# Minibinder variants against a SigE family sigma factor

The target is a SigE family RNA polymerase sigma factor from Propionibacteriales.

Target sequence: MTVFPVLPDTRPSFDDWLALRGSSLLSFAWMVTRHQEDAKDALQDALAGLYPRWHRFEDVDAAEAYLKRSIVNASVSNWRKTGKRLVPVADPGLLQPSVPDFADAVDEADLAWQLCEHLPVQQRAAVVLRFREDYSFADIARTLEIPEATARSHVHRALARLRTLLKAQEGGDER

Starting binder sequence: MEELKKLMGKYSRAITVIAIFAYFRLQKRAEKRGEPPPKEPSEEEKKEIRELLSETFSESEIEQIIKFLQLLLRSNQ

Backbone model:
Amino acid sequence: MTVFPVLPDTRPSFDDWLALRGSSLLSFAWMVTRHQEDAKDALQDALAGLYPRWHRFEDVDAAEAYLKRSIVNASVSNWRKTGKRLVPVADPGLLQPSVPDFADAVDEADLAWQLCEHLPVQQRAAVVLRFREDYSFADIARTLEIPEATARSHVHRALARLRTLLKAQEGGDER
Amino acid sequence: MEELKKLMGKYSRAITVIAIFAYFRLQKRAEKRGEPPPKEPSEEEKKEIRELLSETFSESEIEQIIKFLQLLLRSNQ
């Protein structure tokens, strides 16, 4: 069976695109699934679905939206089955060199992403798309196949939940 | 570096975390556009932040988040 090569359309080849974007997409899967092996599985399954369709999307952004939707859908299914605890968010592919190297800020960001494990998966996906991927609410809605008002509500509720969880952390006795 | 650490102690954890989230968003936006990391948020980006946070945070908290975001962006220089 011939692997379907990238046809010369107006976009990069699948292999070139994956070499460029693969690390970022794995980081997205990690953030949504909150489990290292589930992230790899979700990404691999999504890529297997994307590859034969690569040339059918209007552009790379549409292909990536399809892929991210596939990852979120796999994460919903997997979350129901396992409820597994997460590895820390500090996946090397996710960290940006532009974040200043000061321990307290890194610790606070890592804590906030760990607290996202307590969000419903749709809210977690919406927050990740909003803040890690810089998606508009319209783009979040398109990716998750939900109304734009629902995408906005997911982000607002996620932020409210995180605020509550972070305040509970402050309320404990501190050194 | 030390100045940011002092300011982190000045703001609540929620303000700090949301400012860091906004910082990541603006870094990603610059990356998508092939631009250098911004030194401060634009007026339009500040408007986006205020609209996003207005249902969850007070105006005072939002201005603190924007102020801390500005410090984060400048310290990345």

All structures and binding outcomes described here come from computation, and none has been measured.

## Ile18→Leu and Phe21→Val

The first variant combines Ile18→Leu and Phe21→Val in the binder's second helix, and it is expected to be a much weaker binder than the starting design. Phe21 rests against the target's Ala112, Trp113, Phe131 and Leu162, whereas the shorter valine reaches only Trp113 and Phe131. Position 18 grazes target Leu159 with either side chain. Nearby, binder Arg25 loses its backbone hydrogen bond to Phe131. An underfilled hydrophobic pocket at position 21 is the likeliest cause, although the substitutions are not separated. The starting design remains the incumbent, the best design so far and the parent of the next variant.

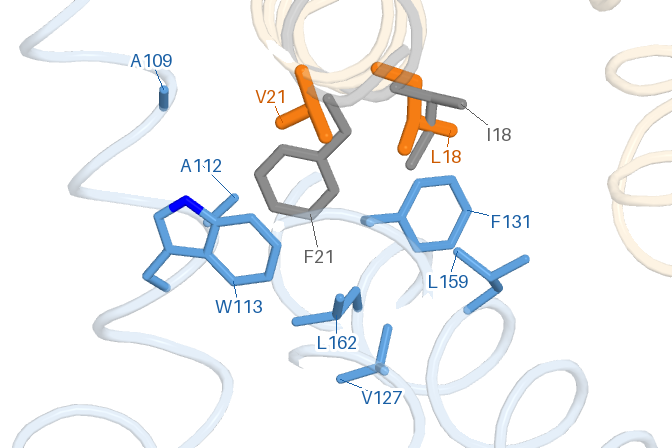
Phe21→Val and Ile18→Leu near target Trp113, Phe131, Leu159 and Leu162, with old side chains in gray, new ones in orange and target residues in blue. Dashes in these pictures mark polar contacts in a single prediction; the text counts only contacts that most of the models share.

## Met1→Ile and Leu52→Val

Predicted affinity is essentially unchanged with Met1→Ile and Leu52→Val. At the binder's N-terminus, isoleucine gives up methionine's contact with target Phe102 and only brushes Asp104. In the third helix, Leu52 touches target Phe131, Phe137 and Leu159 and has a backbone hydrogen bond with His156, while valine keeps only Phe137. Binder Glu55 gains a hydrogen bond to His156, which may compensate. Neither substitution is kept.

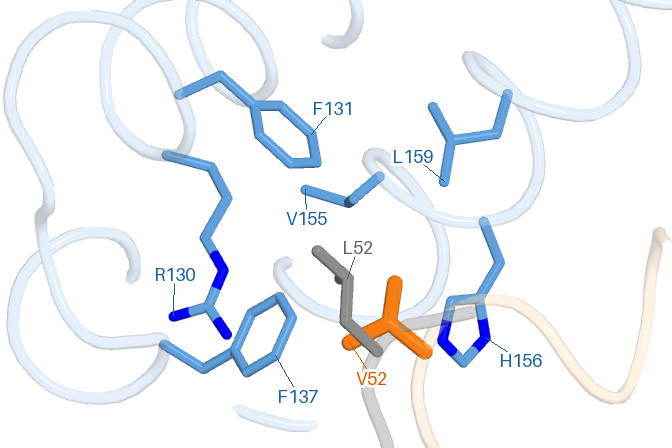
Leu52→Val with target Phe131, Phe137, His156 and Leu159.

## Arg13→Lys and Ser75→Ala

A variant carrying Arg13→Lys and Ser75→Ala performs on a par with the incumbent in silico. Lysine, in the second helix, preserves arginine's salt bridge to target Glu108, its contact with Leu166 and its backbone hydrogen bond with Glu170, as suits a like-for-like exchange of charge. Position 75, in the fourth helix, goes from no lasting contact to a marginal one with target Pro100. The incumbent stands.

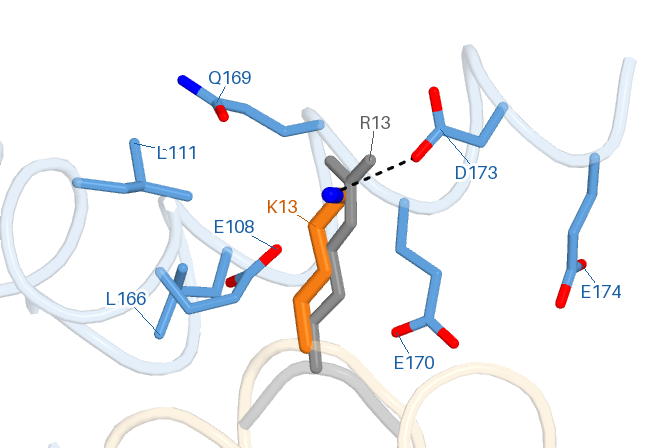
Arg13→Lys with target Glu108, Leu166, Gln169 and Glu170.

## Phe57→Met and Asn76→Ile

Together, Phe57→Met and Asn76→Ile are expected to have little effect on affinity. Methionine lies against target Arg163 as phenylalanine does, suggesting that this loop position does not need a ring. Ile76 adds a hydrophobic contact with target Phe102 that asparagine lacks, without evident benefit. The pair is not carried forward.

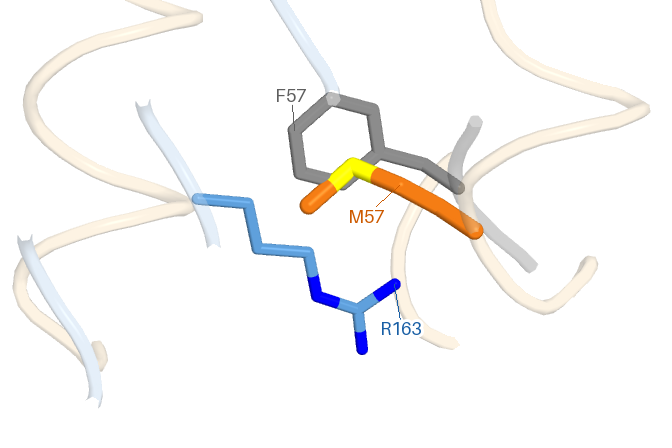
Phe57→Met beside target Arg163.

## Ile18→His and Thr56→Ile

With Ile18→His and Thr56→Ile, predicted affinity increases. Ile18 only skims target Leu159, but histidine hydrogen-bonds to that residue's backbone and sits against Leu159, Leu162 and Arg163. Its flat ring carries polar nitrogens, so it can both cover a nonpolar surface and engage the main chain.

In the loop after the binder's third helix, Ile56 retains threonine's contacts with target Leu159 and Ala160 and the backbone hydrogen bond with Arg163. It also leans on His156 and Arg163. Binder Phe24 gains contact with target Trp113, while Leu52 trades Phe131 and its His156 hydrogen bond for Val155. Both substitutions plausibly improve the fit along the same target helix, and their shares cannot be separated here. This variant becomes the incumbent.

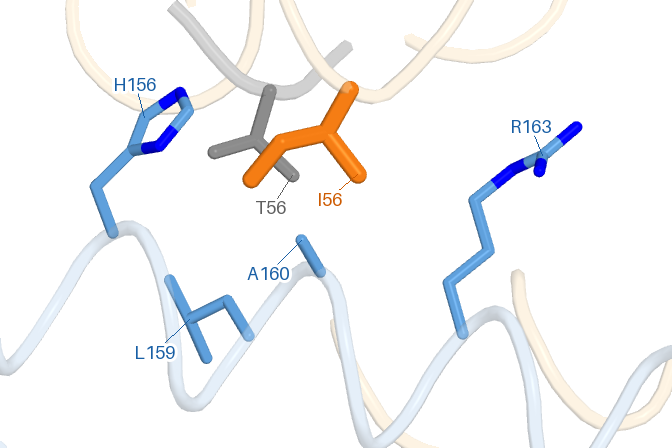
Thr56→Ile with target His156, Leu159, Ala160 and Arg163.

## Ala14→Ser and Arg29→Phe

The combination of Ala14→Ser and Arg29→Phe, both in the second helix, is expected to bind about as well as the incumbent. Serine exchanges alanine's contacts with target Leu166 and Lys167 for a backbone hydrogen bond with Glu170. Phe29 still touches target Asp134 but cannot form arginine's salt bridge. It also removes a positive charge close to target Arg130, so lost attraction and relieved repulsion may cancel. Neither substitution is retained.

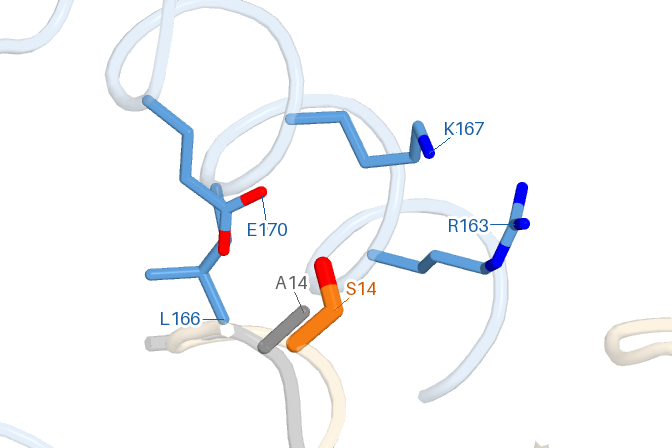
Ala14→Ser near target Leu166, Lys167 and Glu170.

## Lys28→Leu

Lys28→Leu is expected to reduce affinity sharply. Late in the binder's second helix, Lys28 lies along target Arg132, Glu133 and Asp134 and forms a salt bridge with Glu133. Leucine touches only Glu133 and offers no charge to this acidic patch. Farther away, binder His18 loses its hydrogen bond to the Leu159 backbone. Because this is a single substitution, the loss traces to position 28, where lysine's charge and reach probably help hold the helix in place. Lys28 stays.

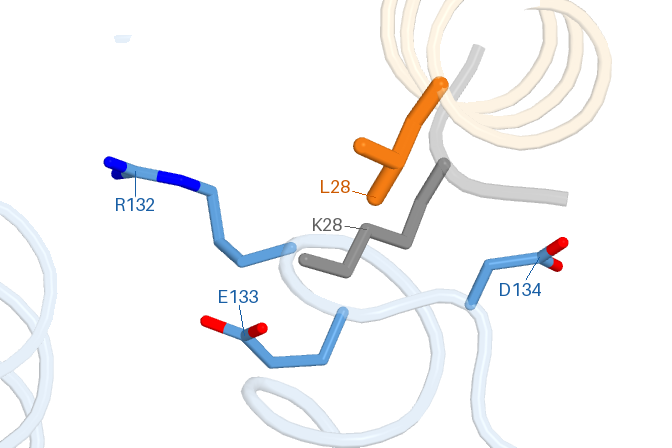
Lys28→Leu with target Arg132, Glu133 and Asp134.

## Ile56→Val

Shortening the loop side chain by Ile56→Val leaves predicted affinity about level. Valine no longer reaches target His156 or Leu159, but it still meets Ala160 and Arg163 and keeps the backbone hydrogen bond. Isoleucine's extra reach therefore seems dispensable. This hints that His18 contributes to the earlier gain, though a nonpolar residue in place of Thr56 may also matter. The incumbent keeps Ile56.

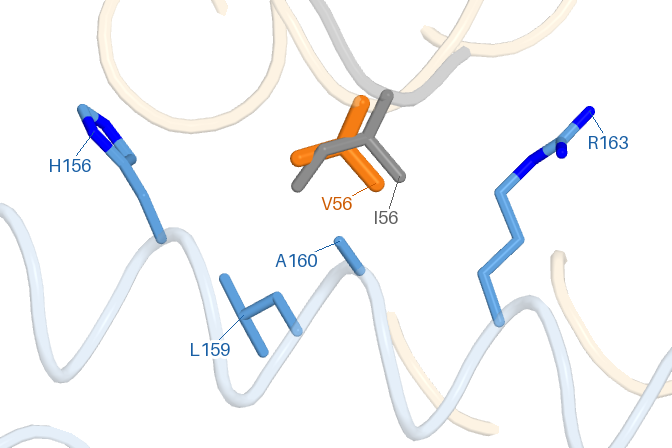
Ile56→Val with target His156, Leu159, Ala160 and Arg163.

## Ala14→Glu and Lys67→Glu

The variant with Ala14→Glu and Lys67→Glu neither outperforms nor underperforms the incumbent in silico. Glu14 keeps alanine's contact with target Lys167 and swaps Leu166 for Arg163, but it forms no salt bridge with either basic residue and sits near the like-charged Glu170. Position 67, in the fourth helix, makes no persistent target contact before or after. Both substitutions are set aside.

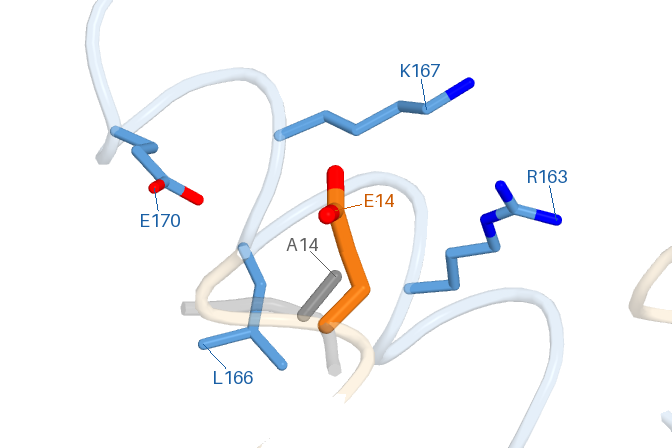
Ala14→Glu among target Arg163, Leu166, Lys167 and Glu170.

## Ile20→Thr

Ile20→Thr, in the middle of the second helix, is expected to enhance affinity. Isoleucine contacts target Glu108 and Ala109, while threonine contacts only Glu108. Binder Val17 gains a contact with target Leu111, and Leu4 and Met8 lose theirs with Ala105. A small polar side chain may be more comfortable beside the charged Glu108, or may let the helix settle differently, but the contacts alone do not explain the gain. The variant becomes the incumbent, carrying His18, Thr20 and Ile56.

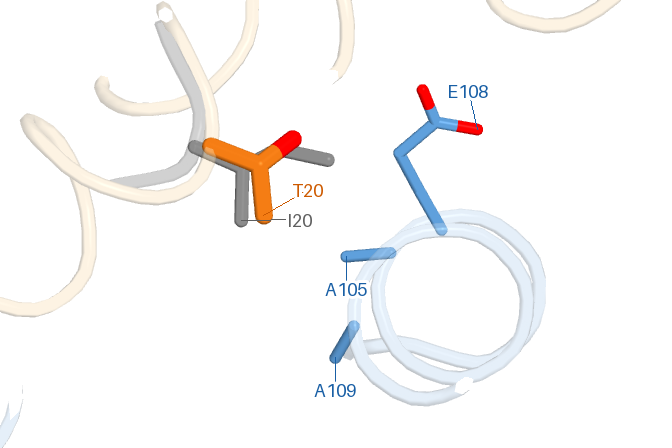
Ile20→Thr near target Ala105, Glu108 and Ala109.

## Met8→Leu

No appreciable change in predicted affinity follows Met8→Leu. In the binder's first helix, methionine touches target Glu108, and leucine touches Asp104 instead. Each places a nonpolar side chain against an acidic residue, and neither arrangement appears preferable. Met8 is retained.

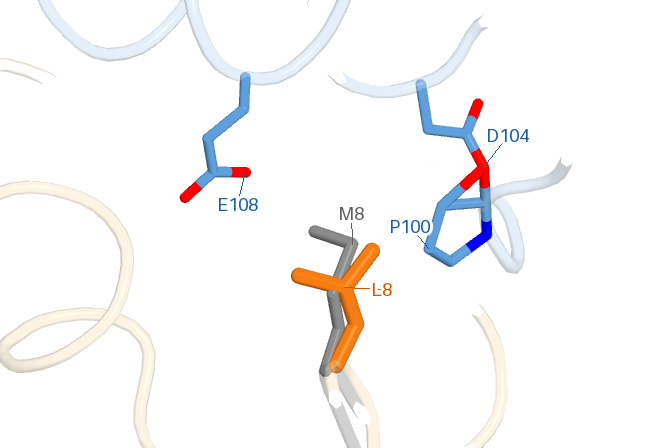
Met8→Leu near target Pro100, Asp104 and Glu108.

## Arg29→Tyr and Leu52→Asn

Pairing Arg29→Tyr with Leu52→Asn gives a variant that underperforms the incumbent by a wide margin in silico. The binder shifts on the target, and neither new residue holds a stable contact. Arg29's salt bridge with target Asp134 is gone, as are Leu52's hydrophobic contacts with Val155 and Leu159. At a distance, binder Thr16 loses its hydrogen bond to target Glu108.

Earlier variants tolerate phenylalanine at 29 and valine at 52. This makes the polar asparagine, placed at a nonpolar patch, the more likely cause, but neither substitution is tested alone. The incumbent is unchanged.

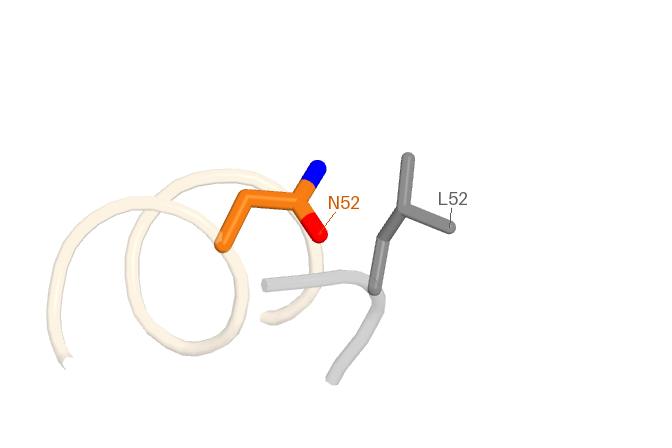
Leu52→Asn, with the old binder laid onto the new pose and no target residue close enough to be drawn.

## Thr16→Arg and Thr20→Phe

Thr16→Arg with Thr20→Phe is expected to be neither a stronger nor a weaker binder than the incumbent. Arg16 replaces threonine's hydrogen bond to target Glu108 with a salt bridge. Phe20 spreads beyond Glu108 to Ala105 and Ala109, while binder Val17 loses Leu111. Position 20 can thus accept a large nonpolar residue, at least alongside Arg16, so the advantage of threonine over isoleucine is unlikely to be a simple matter of size or polarity. Both threonines stay.

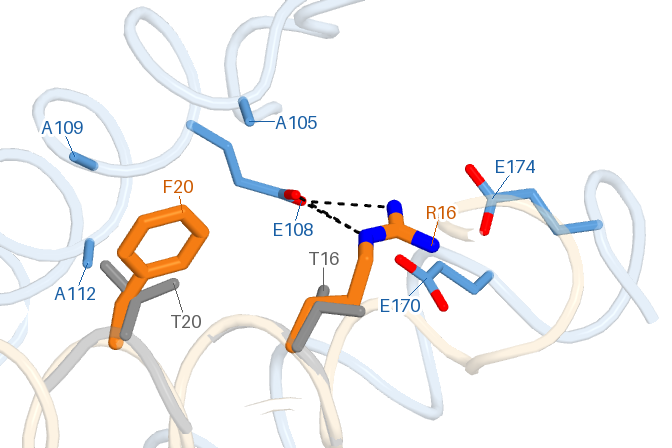
Thr20→Phe and Thr16→Arg near target Ala105, Glu108 and Ala109.

## Met8→Glu and Phe24→Val

Predicted affinity holds roughly steady under Met8→Glu and Phe24→Val. Glu8 brings a negative charge near target Glu108, where methionine makes an uncharged contact. In the second helix, Phe24 lies on target Ala109 and Trp113, which valine only grazes. Neither change looks favorable, and the contacts do not clearly explain the tolerance, although binder Phe21 gains target Leu159. The ring at 24 seems less important than the one at 21. The variant is not adopted.

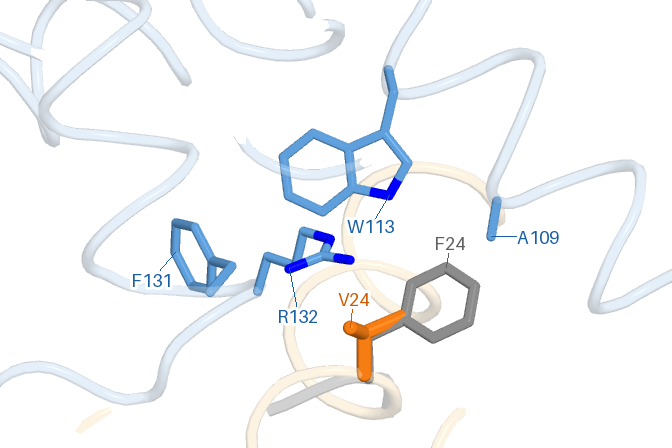
Phe24→Val near target Ala109, Trp113, Phe131 and Arg132.

## Arg13→Gln

Arg13→Gln is expected to leave affinity much as it is. Glutamine loses arginine's salt bridge to target Glu108 and touches Leu166 instead of Leu111 and Glu170, while the backbone hydrogen bond with Glu170 persists. Arginine, lysine and glutamine all make that bond, and the positive charge appears optional. Arg13 remains.

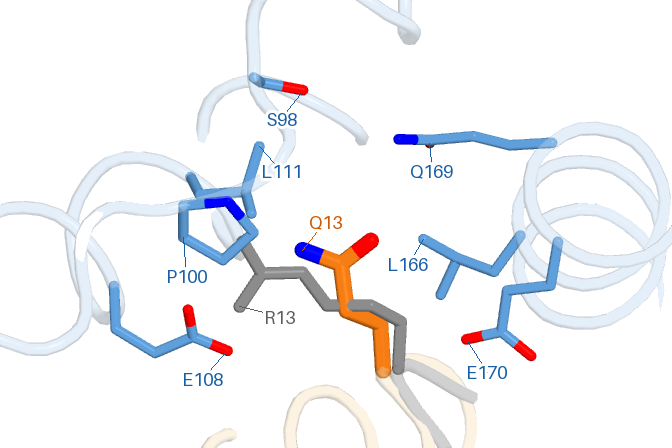
Arg13→Gln with target Glu108, Leu111, Leu166 and Glu170.

## Final design

The best design carries Ile18→His, Ile20→Thr and Thr56→Ile. It is expected to be a much stronger binder than the starting design, and its interface is predicted with confidence.

Final binder sequence: MEELKKLMGKYSRAITVHATFAYFRLQKRAEKRGEPPPKEPSEEEKKEIRELLSEIFSESEIEQIIKFLQLLLRSNQ

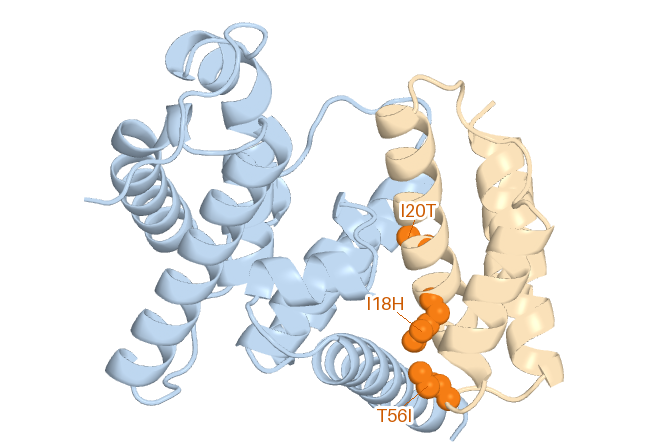
The final complex, with the target in pale blue, the binder in pale orange and the side chains that differ from the start as orange spheres.

## What the predictions favor

The binder's second helix carries most of the modelled interface. At its center, the predictions favor a large hydrophobic residue at 21, where phenylalanine fills the pocket of target Ala112, Trp113, Cys116, Val127, Phe131 and Leu162. Beside it, the nonpolar Val17 meets target Leu111, Ala112 and Leu166, and His18 hydrogen-bonds to the Leu159 backbone. Threonine is preferred to isoleucine at 20, for reasons that remain unclear.

Toward the end of that helix, the target's Glu133 and Asp134 pair with the binder's Arg25, Lys28, Arg29 and Lys32. The case for a long, positive side chain is clearest at 28, while the charge at 29 appears replaceable. Along the target helix from Val155 to Arg163, the predictions favor nonpolar residues at binder positions 52 and 56, with valine tolerated at either. Binder positions 8, 13, 14, 16, 24 and 57 accept the alternatives tried.

The main change to avoid is replacing Lys28 with an uncharged, nonpolar residue. Shrinking Phe21 and making position 52 polar also look unfavorable, though each is seen only alongside another substitution.